Student: Which surface of the target does this binder cover?

Tutor: The target is a DUF4254 domain-containing protein from Alphaproteobacteria. The binder, an 85-residue minibinder, lies across a helix near the target's C-terminus and the loops and short helix preceding it, a patch that mixes hydrophobic and acidic side chains. Every structure and outcome here is a computed prediction, with no binding measurements behind it.

Student: The target sequence is: MPKDLFHVAPAATFLVANCTALDNAALLLGGPAAQKRLRKLVDELTTAPMLTRRHHRELDALEDLLSLRHVHDEDRIEAARFAAIDPCDPVVEDICMLLDGLQEARKQEIWLV

The starting binder, our first reference, is: SNLAEHRVQPVVEKALLIAGQFIKARGSLDEALAEVEALFVKYKASQDNPEVVRIANERKPGTIREIERAFEEDRRRRRRLGLPN

Co-folded model of the target and the binder:
């Protein structure tokens, strides 16, 4: 019974467990604004019993930033920042691993709801 | 897990950035494609995972076609506007 009253969302667990790496990636790709946005999301998820629709939108935005699918679009902040990064740089592999882990954690959320 | 696909995305995006830079600088398609070829060669040589190499080879022709289209679209736009090309 008591265990049924408290569930930690898999995405929340992932964000907390990887918060330093995510903080660095957000700063690198989206600057101080993205870093602040991430920190706010982590803080909110540590106290949230369930993910809200807004939390899912924030996770979508984080996933989008990590995806590197928009770095050729000069209207996006991550384009200028990525232009200085070699795709062979270990930091790019780190970002890809964070993206994959976030996506896996979010898949587990679907199974629980 | 789509980790190998995720790892190839950055090199595709870098290739598109290179093409955009050449278009803006009024550089040639041939020069842009030479840099993109060198990029893919360097990237594949840096990768230990054969699945990543395979996916990079799979994505490269489509990336080149997209670059060719971007150059042609820019050429058509400049012609419509009477700009030198």
């Amino acid at each position: 019974m008591p265990k049924d009253l408290f569930h930690v969302a898999p995405a929340a667990t992932f964000l907390v467990a990887n918060c330093t790496a995510l903080d660095n990636a957000a700063l690198l790709l989206g600057g101080p604004a993205a870093q602040k946005r991430l920190r706010k999301l982590v803080d909110e998820l540590t106290t949230a019993p369930m993910l809200t629709r807004r939390h899912h939108r924030e996770l979508d935005a984080l996933e989008d930033l990590l995806s590197l699918r928009h770095v050729h679009d000069e209207d996006r902040i991550e384009a200028a920042r990525f232009a200085a990064i070699d795709p062979c740089d270990p930091v790019v592999e780190d970002i890809c691993m964070l993206l994959d882990g976030l996506q896996e954690a979010r898949k587990q959320e679907i199974w629980l709801v | 897990s789509n980790l190998a696909e995720h790892r190839v995305q950055p090199v595709v995006e870098k290739a598109l950035l290179i093409a955009g830079q050449f278009i803006k600088a009024r550089g040639s398609l041939d020069e842009a494609l030479a840099e993109v070829e060198a990029l893919f060669v360097k990237y594949k040589a840096s990768q230990d995972n054969p699945e990543v190499v395979r996916i990079a080879n799979e994505r490269k022709p489509g990336t080149i076609r997209e670059i060719e289209r971007a150059f042609e679209e820019d050429r058509r736009r400049r012609r419509r506007l009477g700009l030198p090309n």

The first candidate makes the swaps L3->V and L17->F. Should I worry about binding?

Tutor: Yes, it is predicted to worsen. In the reference, both leucines belong to binder helix 1: L3 rests against target C96, M97 and D100, and L17 against target V71 and H72. Valine is shorter and phenylalanine bulkier, so either might spoil the fit, but the candidate has no reliable placement to show which.

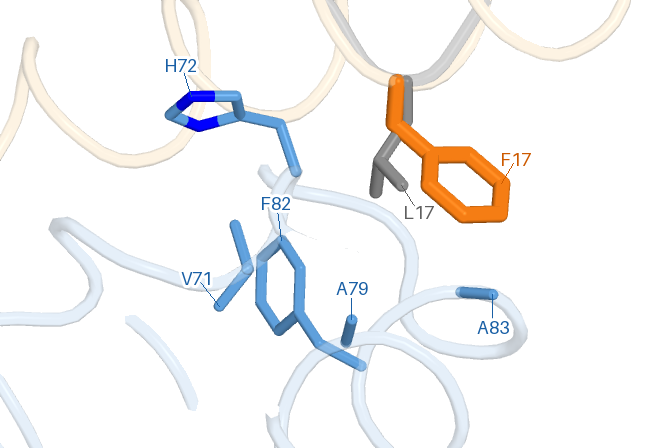
L17->F near target V71, H72, F82 and A83, with the old side chain gray, the new one orange and target residues blue. These views use one predicted model apiece and draw its polar contacts as dashes; only those that persist from model to model count as bonds in the text.

Student: True or false: with R7->D and E13->R, the binder holds the target less well than the reference does.

Tutor: True, as predicted, and its position becomes uncertain. Binder R7 lies against target E93 and C96, so aspartate there could repel E93. Binder E13 hydrogen-bonds to target H72, an arrangement arginine may not preserve. Either charge reversal could be responsible.

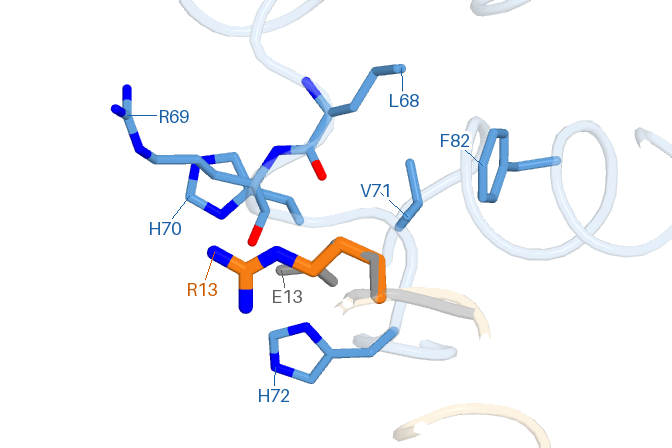
E13->R, overlaid on the reference pose, near target L68, R69, V71 and H72.

Student: How would you describe the impact of Y43->V?

Tutor: Negligible, by prediction. Y43, in binder helix 2, only grazes target P87 and C88. Valine settles against C88, and binder L39 reaches P87, while R7 loses touch with target E93. The ring seems dispensable here, but the reference stays.

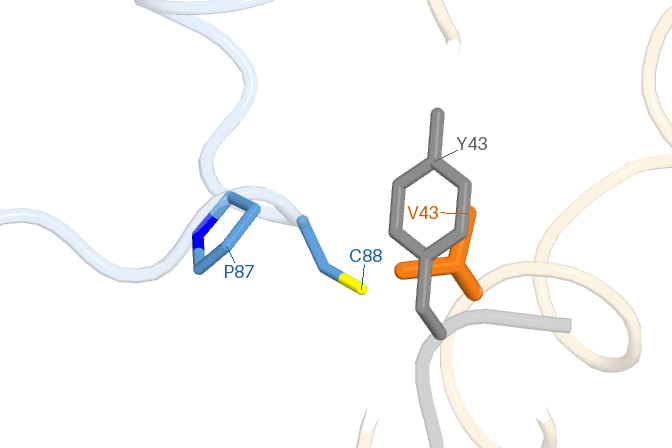
Y43->V beside target P87 and C88.

Student: Is binding increased, decreased or unchanged by Q9->H with Y43->W?

Tutor: Sharply decreased, in a prediction that yields no trustworthy complex. Binder Q9 leans on target R69, and Y43 skirts the target's P87 loop. Both positions receive larger side chains, which may cause crowding, though their effects can't be separated.

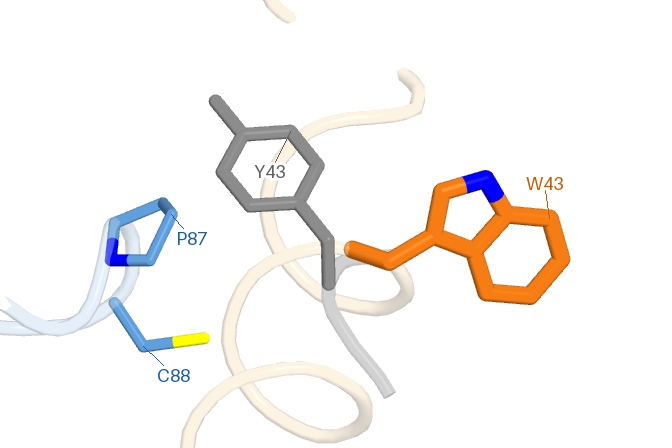
Y43->W, overlaid on the reference pose, beside target P87 and C88.

Student: Would L16->P with Y43->M be worth keeping?

Tutor: No, predicted binding declines steeply, with no clear docking. Binder L16 touches target H72 from within helix 1, where proline would remove a backbone hydrogen bond and could cause a kink. That makes it the likelier suspect, since position 43 tolerates valine, but methionine isn't cleared.

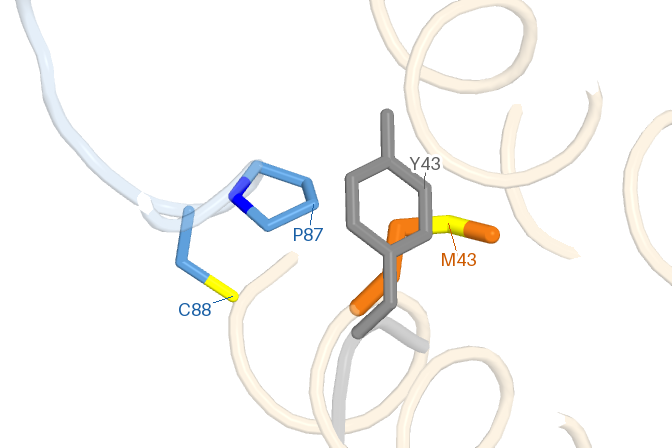
Y43->M, overlaid on the reference pose, beside target P87 and C88.

Student: I'm worried L3->V with Q9->L might wreck binding. Should I be?

Tutor: Yes, it is predicted to get much worse, leaving the pose unresolved. Valine may fall short of target C96, M97 and D100, while leucine puts a nonpolar group beside target R69. Both candidates with L3->V lose ground, though neither tests it alone.

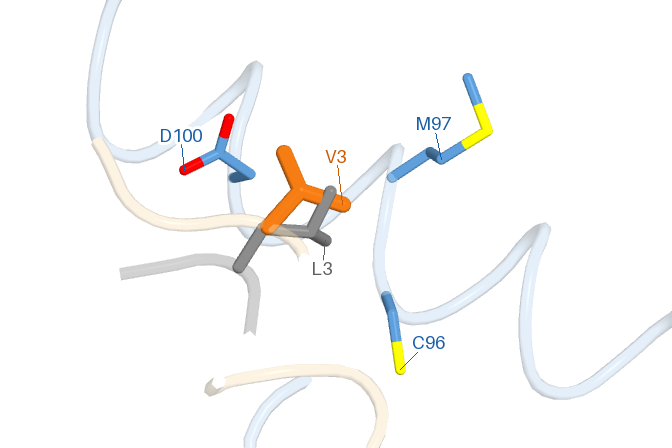
L3->V beside target C96, M97 and D100.

Student: True or false: K14->L weakens binding.

Tutor: True, and greatly, according to the prediction, which finds no dependable pose. Binder K14 runs along target F82 and P87 and hydrogen-bonds to the backbone of A83 and I85. Leucine offers hydrocarbon but no amino group for those carbonyls, so it probably removes an anchor.

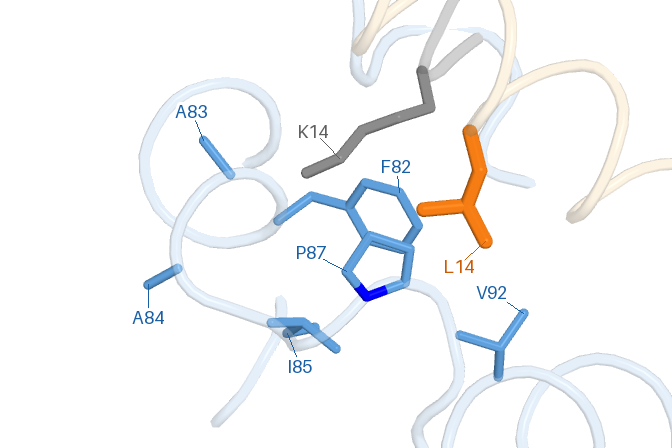
K14->L near target F82, A83, I85 and P87.

Student: What impact would E13->I and K42->W have together?

Tutor: Strongly negative, most likely; the modelled binder has no settled position. Isoleucine can't make E13's hydrogen bonds to target H72. In binder helix 2, tryptophan can't replace K42's salt bridge with target D86. Either loss could matter.

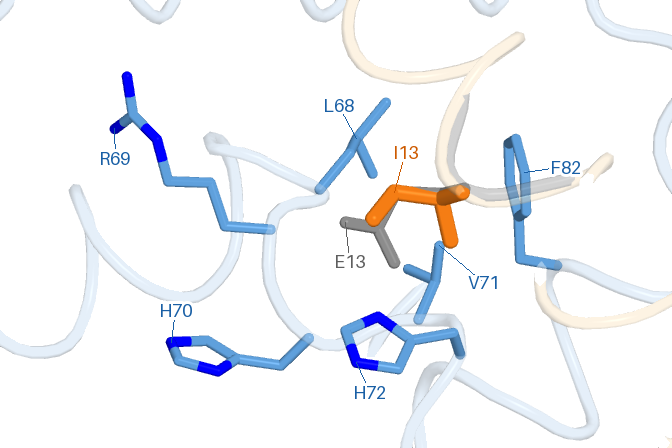
E13->I, overlaid on the reference pose, near target L68, R69, V71 and H72.

Student: Classify the effect of P10->D with L17->Q on binding.

Tutor: Heavily decreased in the prediction, with no convincing arrangement. Binder P10 sits among target L68, F82 and V92, where burying a charge would be costly. Glutamine also makes the contact with target V71 and H72 more polar, so aspartate can't take all the blame.

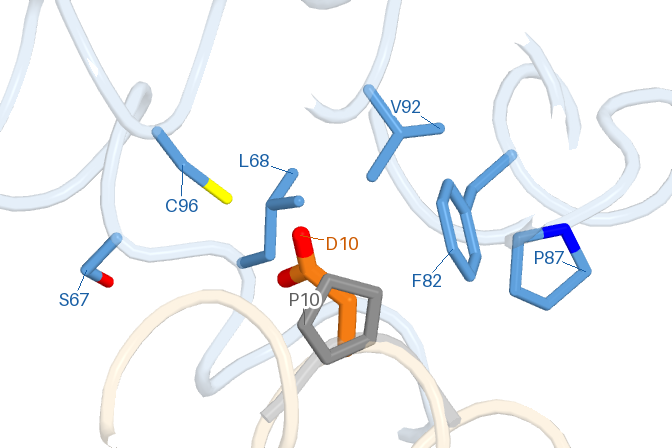
P10->D, overlaid on the reference pose, near target L68, F82 and V92.

Student: If R7->K and R77->E were adopted, would they be worth keeping?

Tutor: Yes, predicted binding improves greatly, and this becomes the reference. Binder K7 retains arginine's contacts with target E93 and C96 and adds a salt bridge to E93. Helix 1's contacts shift too: P10 trades target F82 for C96, E13 gains F82, and Q9 and E13 leave R69. Position 77, in binder helix 3, has no consistent target contact before or after. The salt bridge is a plausible cause, but neither swap is tested alone, and both carry forward.

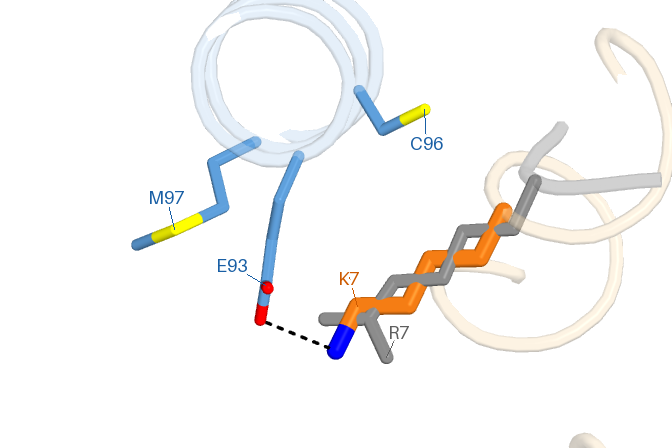
R7->K beside target E93, C96 and M97.

Student: Should I worry about adding L17->Y?

Tutor: Yes, binding is predicted to fall a long way. In this reference, binder L17 lies against target F82 and A83. Tyrosine keeps only A83, while binder Q9 and E13 pick up target R69 and V71. The large ring may fit poorly and nudge the helix aside.

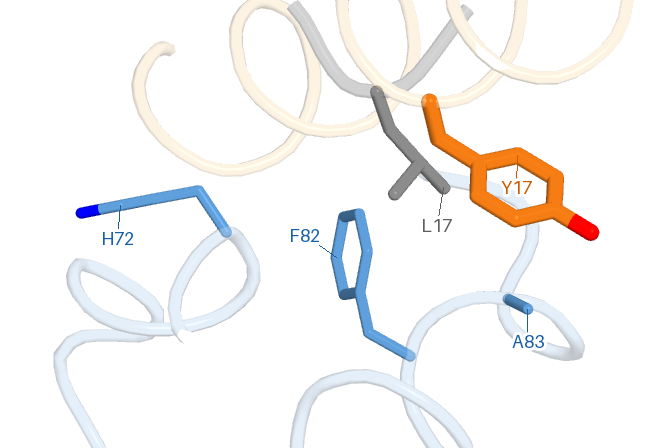
L17->Y near target H72, F82 and A83.

Student: True or false: with L3->G, the binder no longer matches the reference.

Tutor: True; predicted binding is far weaker and the placement unreliable. Glycine removes the side chain covering target C96, M97 and D100, and may also loosen the start of helix 1. This swap stands alone, so position 3 appears to matter.

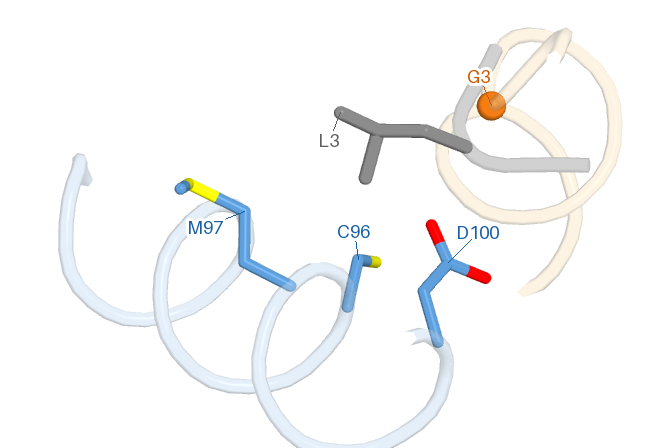
L3->G beside target C96, M97 and D100.

Student: How would you describe the impact of N2->R with K24->Y?

Tutor: Very negative, the prediction says. Binder N2, just before helix 1, makes a backbone hydrogen bond to target D100. Arginine adds salt bridges to target D100 and E104 and a hydrogen bond to Q103, but approaches the positive K107. Tyrosine gives up K24's salt bridge with target E74, and binder P10 and E13 lose target C96 and F82, respectively. The cause is unclear, but new salt bridges evidently don't guarantee a gain.

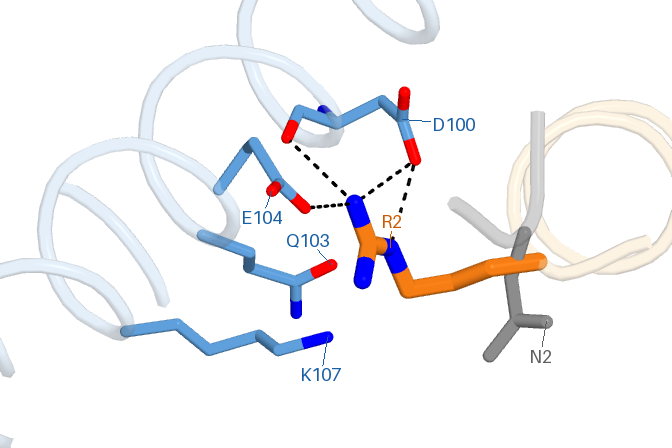
N2->R near target D100, Q103, E104 and K107.

Student: With E13->Q and L17->Y, is binding increased, decreased or unchanged?

Tutor: Predicted to be much decreased. Binder Q13 still hydrogen-bonds to target H72, but exchanges F82 for R69 and V71. Y17 touches target H72 and A83, also losing F82, and binder K14 no longer lies along that ring. L17->Y alone is similarly damaging, so glutamine fails to rescue it but isn't shown to be harmful.

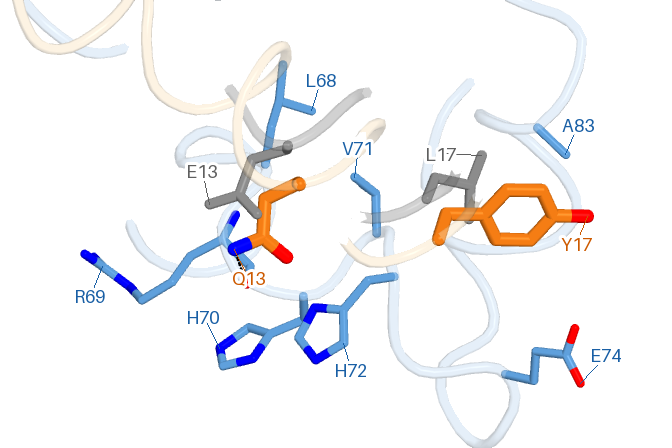
E13->Q and L17->Y near target R69, V71, H72 and A83.

Student: Would K14->E with K42->R be worth adopting?

Tutor: No, predicted binding collapses, with no credible docking. Binder K14 now donates hydrogen bonds to the backbone of target F82, A83 and I85, whose carbonyls glutamate would tend to repel. Arginine at 42 could in principle still pair with target D86, so I suspect position 14, in line with K14->L.

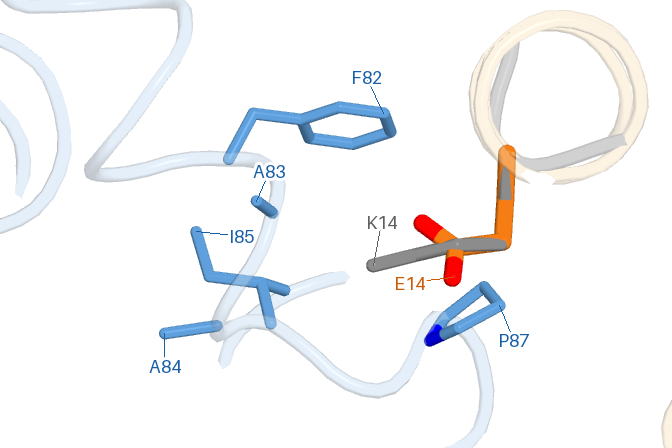
K14->E, overlaid on the reference pose, near target F82, A83, I85 and P87.

Student: Might V11->F wreck binding?

Tutor: Yes, a large loss is predicted, and the pose becomes doubtful. Binder V11, in helix 1, touches target P87. Phenylalanine may be too large for that space or may disturb the binder's own packing; the contacts don't distinguish these.

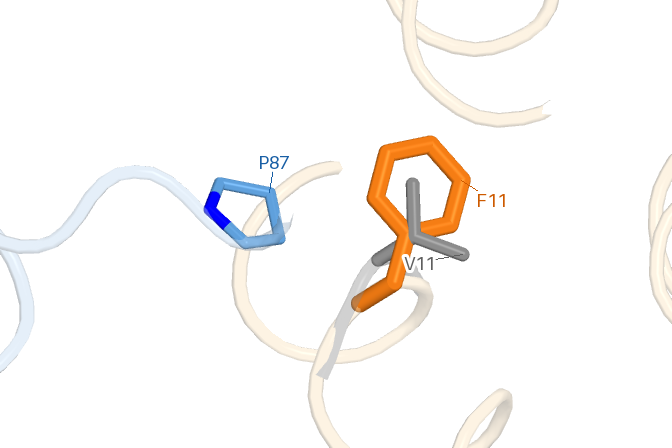
V11->F, overlaid on the reference pose, beside target P87.

Student: True or false: P10->W binds less well than the reference.

Tutor: False; it is predicted to bind better and becomes the reference. Binder P10 touches target L68, V92 and C96. Tryptophan keeps L68 and V92, gives up C96, and reaches L29, F82, I85 and I95, apparently filling a hydrophobic pocket that proline leaves partly empty. Removing proline may also steady the helix. Elsewhere, binder L3 loses target D100, and Y43 moves from target C88 to P87.

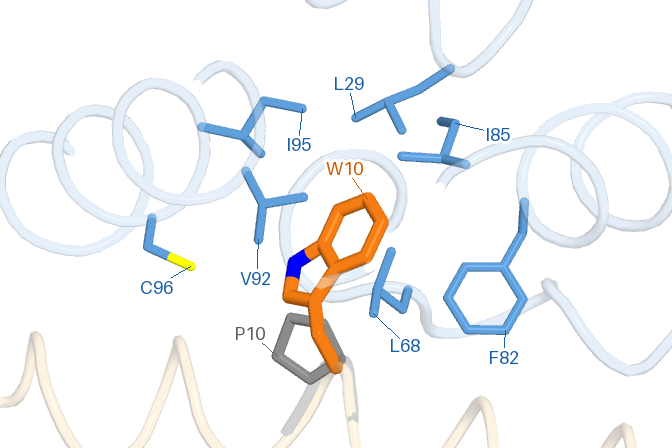
P10->W among target L29, L68, F82, I85, V92 and I95.

Student: What is the impact of L17->E on top of that?

Tutor: Negligible, by prediction, so the reference stands. Glutamate touches target F82 and A83 as leucine does, and binder E13 gains closer contact with target H72. Perhaps glutamate's hydrocarbon stem serves while its charge stays in solvent. Compared with tyrosine in the previous reference, this suggests shape matters more here than hydrophobicity.

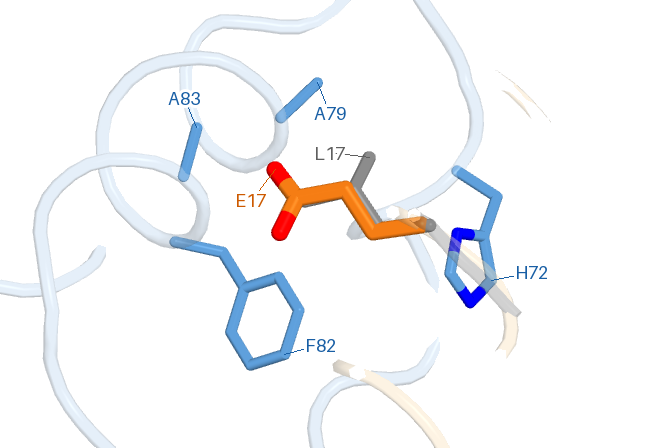
L17->E near target H72, A79, F82 and A83.

Student: Classify the effect of L16->Y with K24->Y.

Tutor: Essentially unchanged in the prediction, so neither is kept. Binder position 16 only brushes target H72 with either side chain. Y24 forfeits the salt bridge to target E74, which suggests that bridge is dispensable, at least in this design.

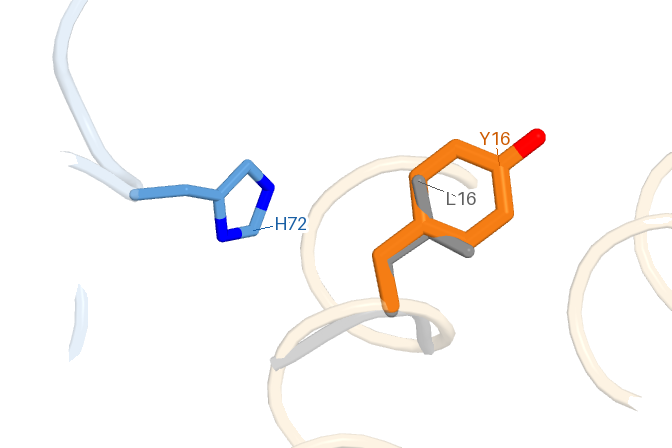
L16->Y beside target H72.

Student: Which design comes out best overall?

Tutor: The one carrying R7->K, R77->E and P10->W. It has a confidently modelled interface and is predicted to bind far better than the start.

Its sequence is: SNLAEHKVQWVVEKALLIAGQFIKARGSLDEALAEVEALFVKYKASQDNPEVVRIANERKPGTIREIERAFEEDRRERRRLGLPN

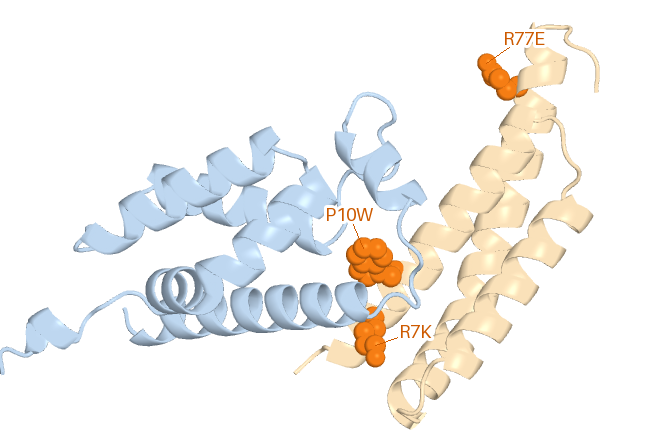
The final complex, with the target pale blue, the binder pale orange and side chains that differ from the start as orange spheres.

Student: So what does this target want from a binder?

Tutor: The predictions favor an interface carried by helix 1. Binder position 10 suits a large aromatic side chain in the pocket lined by target L29, L68, F82, I85, V92 and I95. Position 14 favors lysine, to meet the backbone carbonyls of target F82, A83 and I85, and position 3 leucine, over target C96 and M97. Lysine at 7 pairs with target E93, though it shares its credit with E77.

Binder H6, E13 and K42 supply polar contacts to target Q103, H72 and D86, respectively, but none is tested alone. Positions 16, 24 and 43 look more forgiving, and 17 accepts leucine or glutamate.

The predictions argue against glycine at 3, leucine at 14, phenylalanine at 11 and tyrosine at 17. On weaker evidence from paired swaps, they also disfavor acidic side chains at 7, 10 or 14, and proline at 16, in the middle of the binding helix.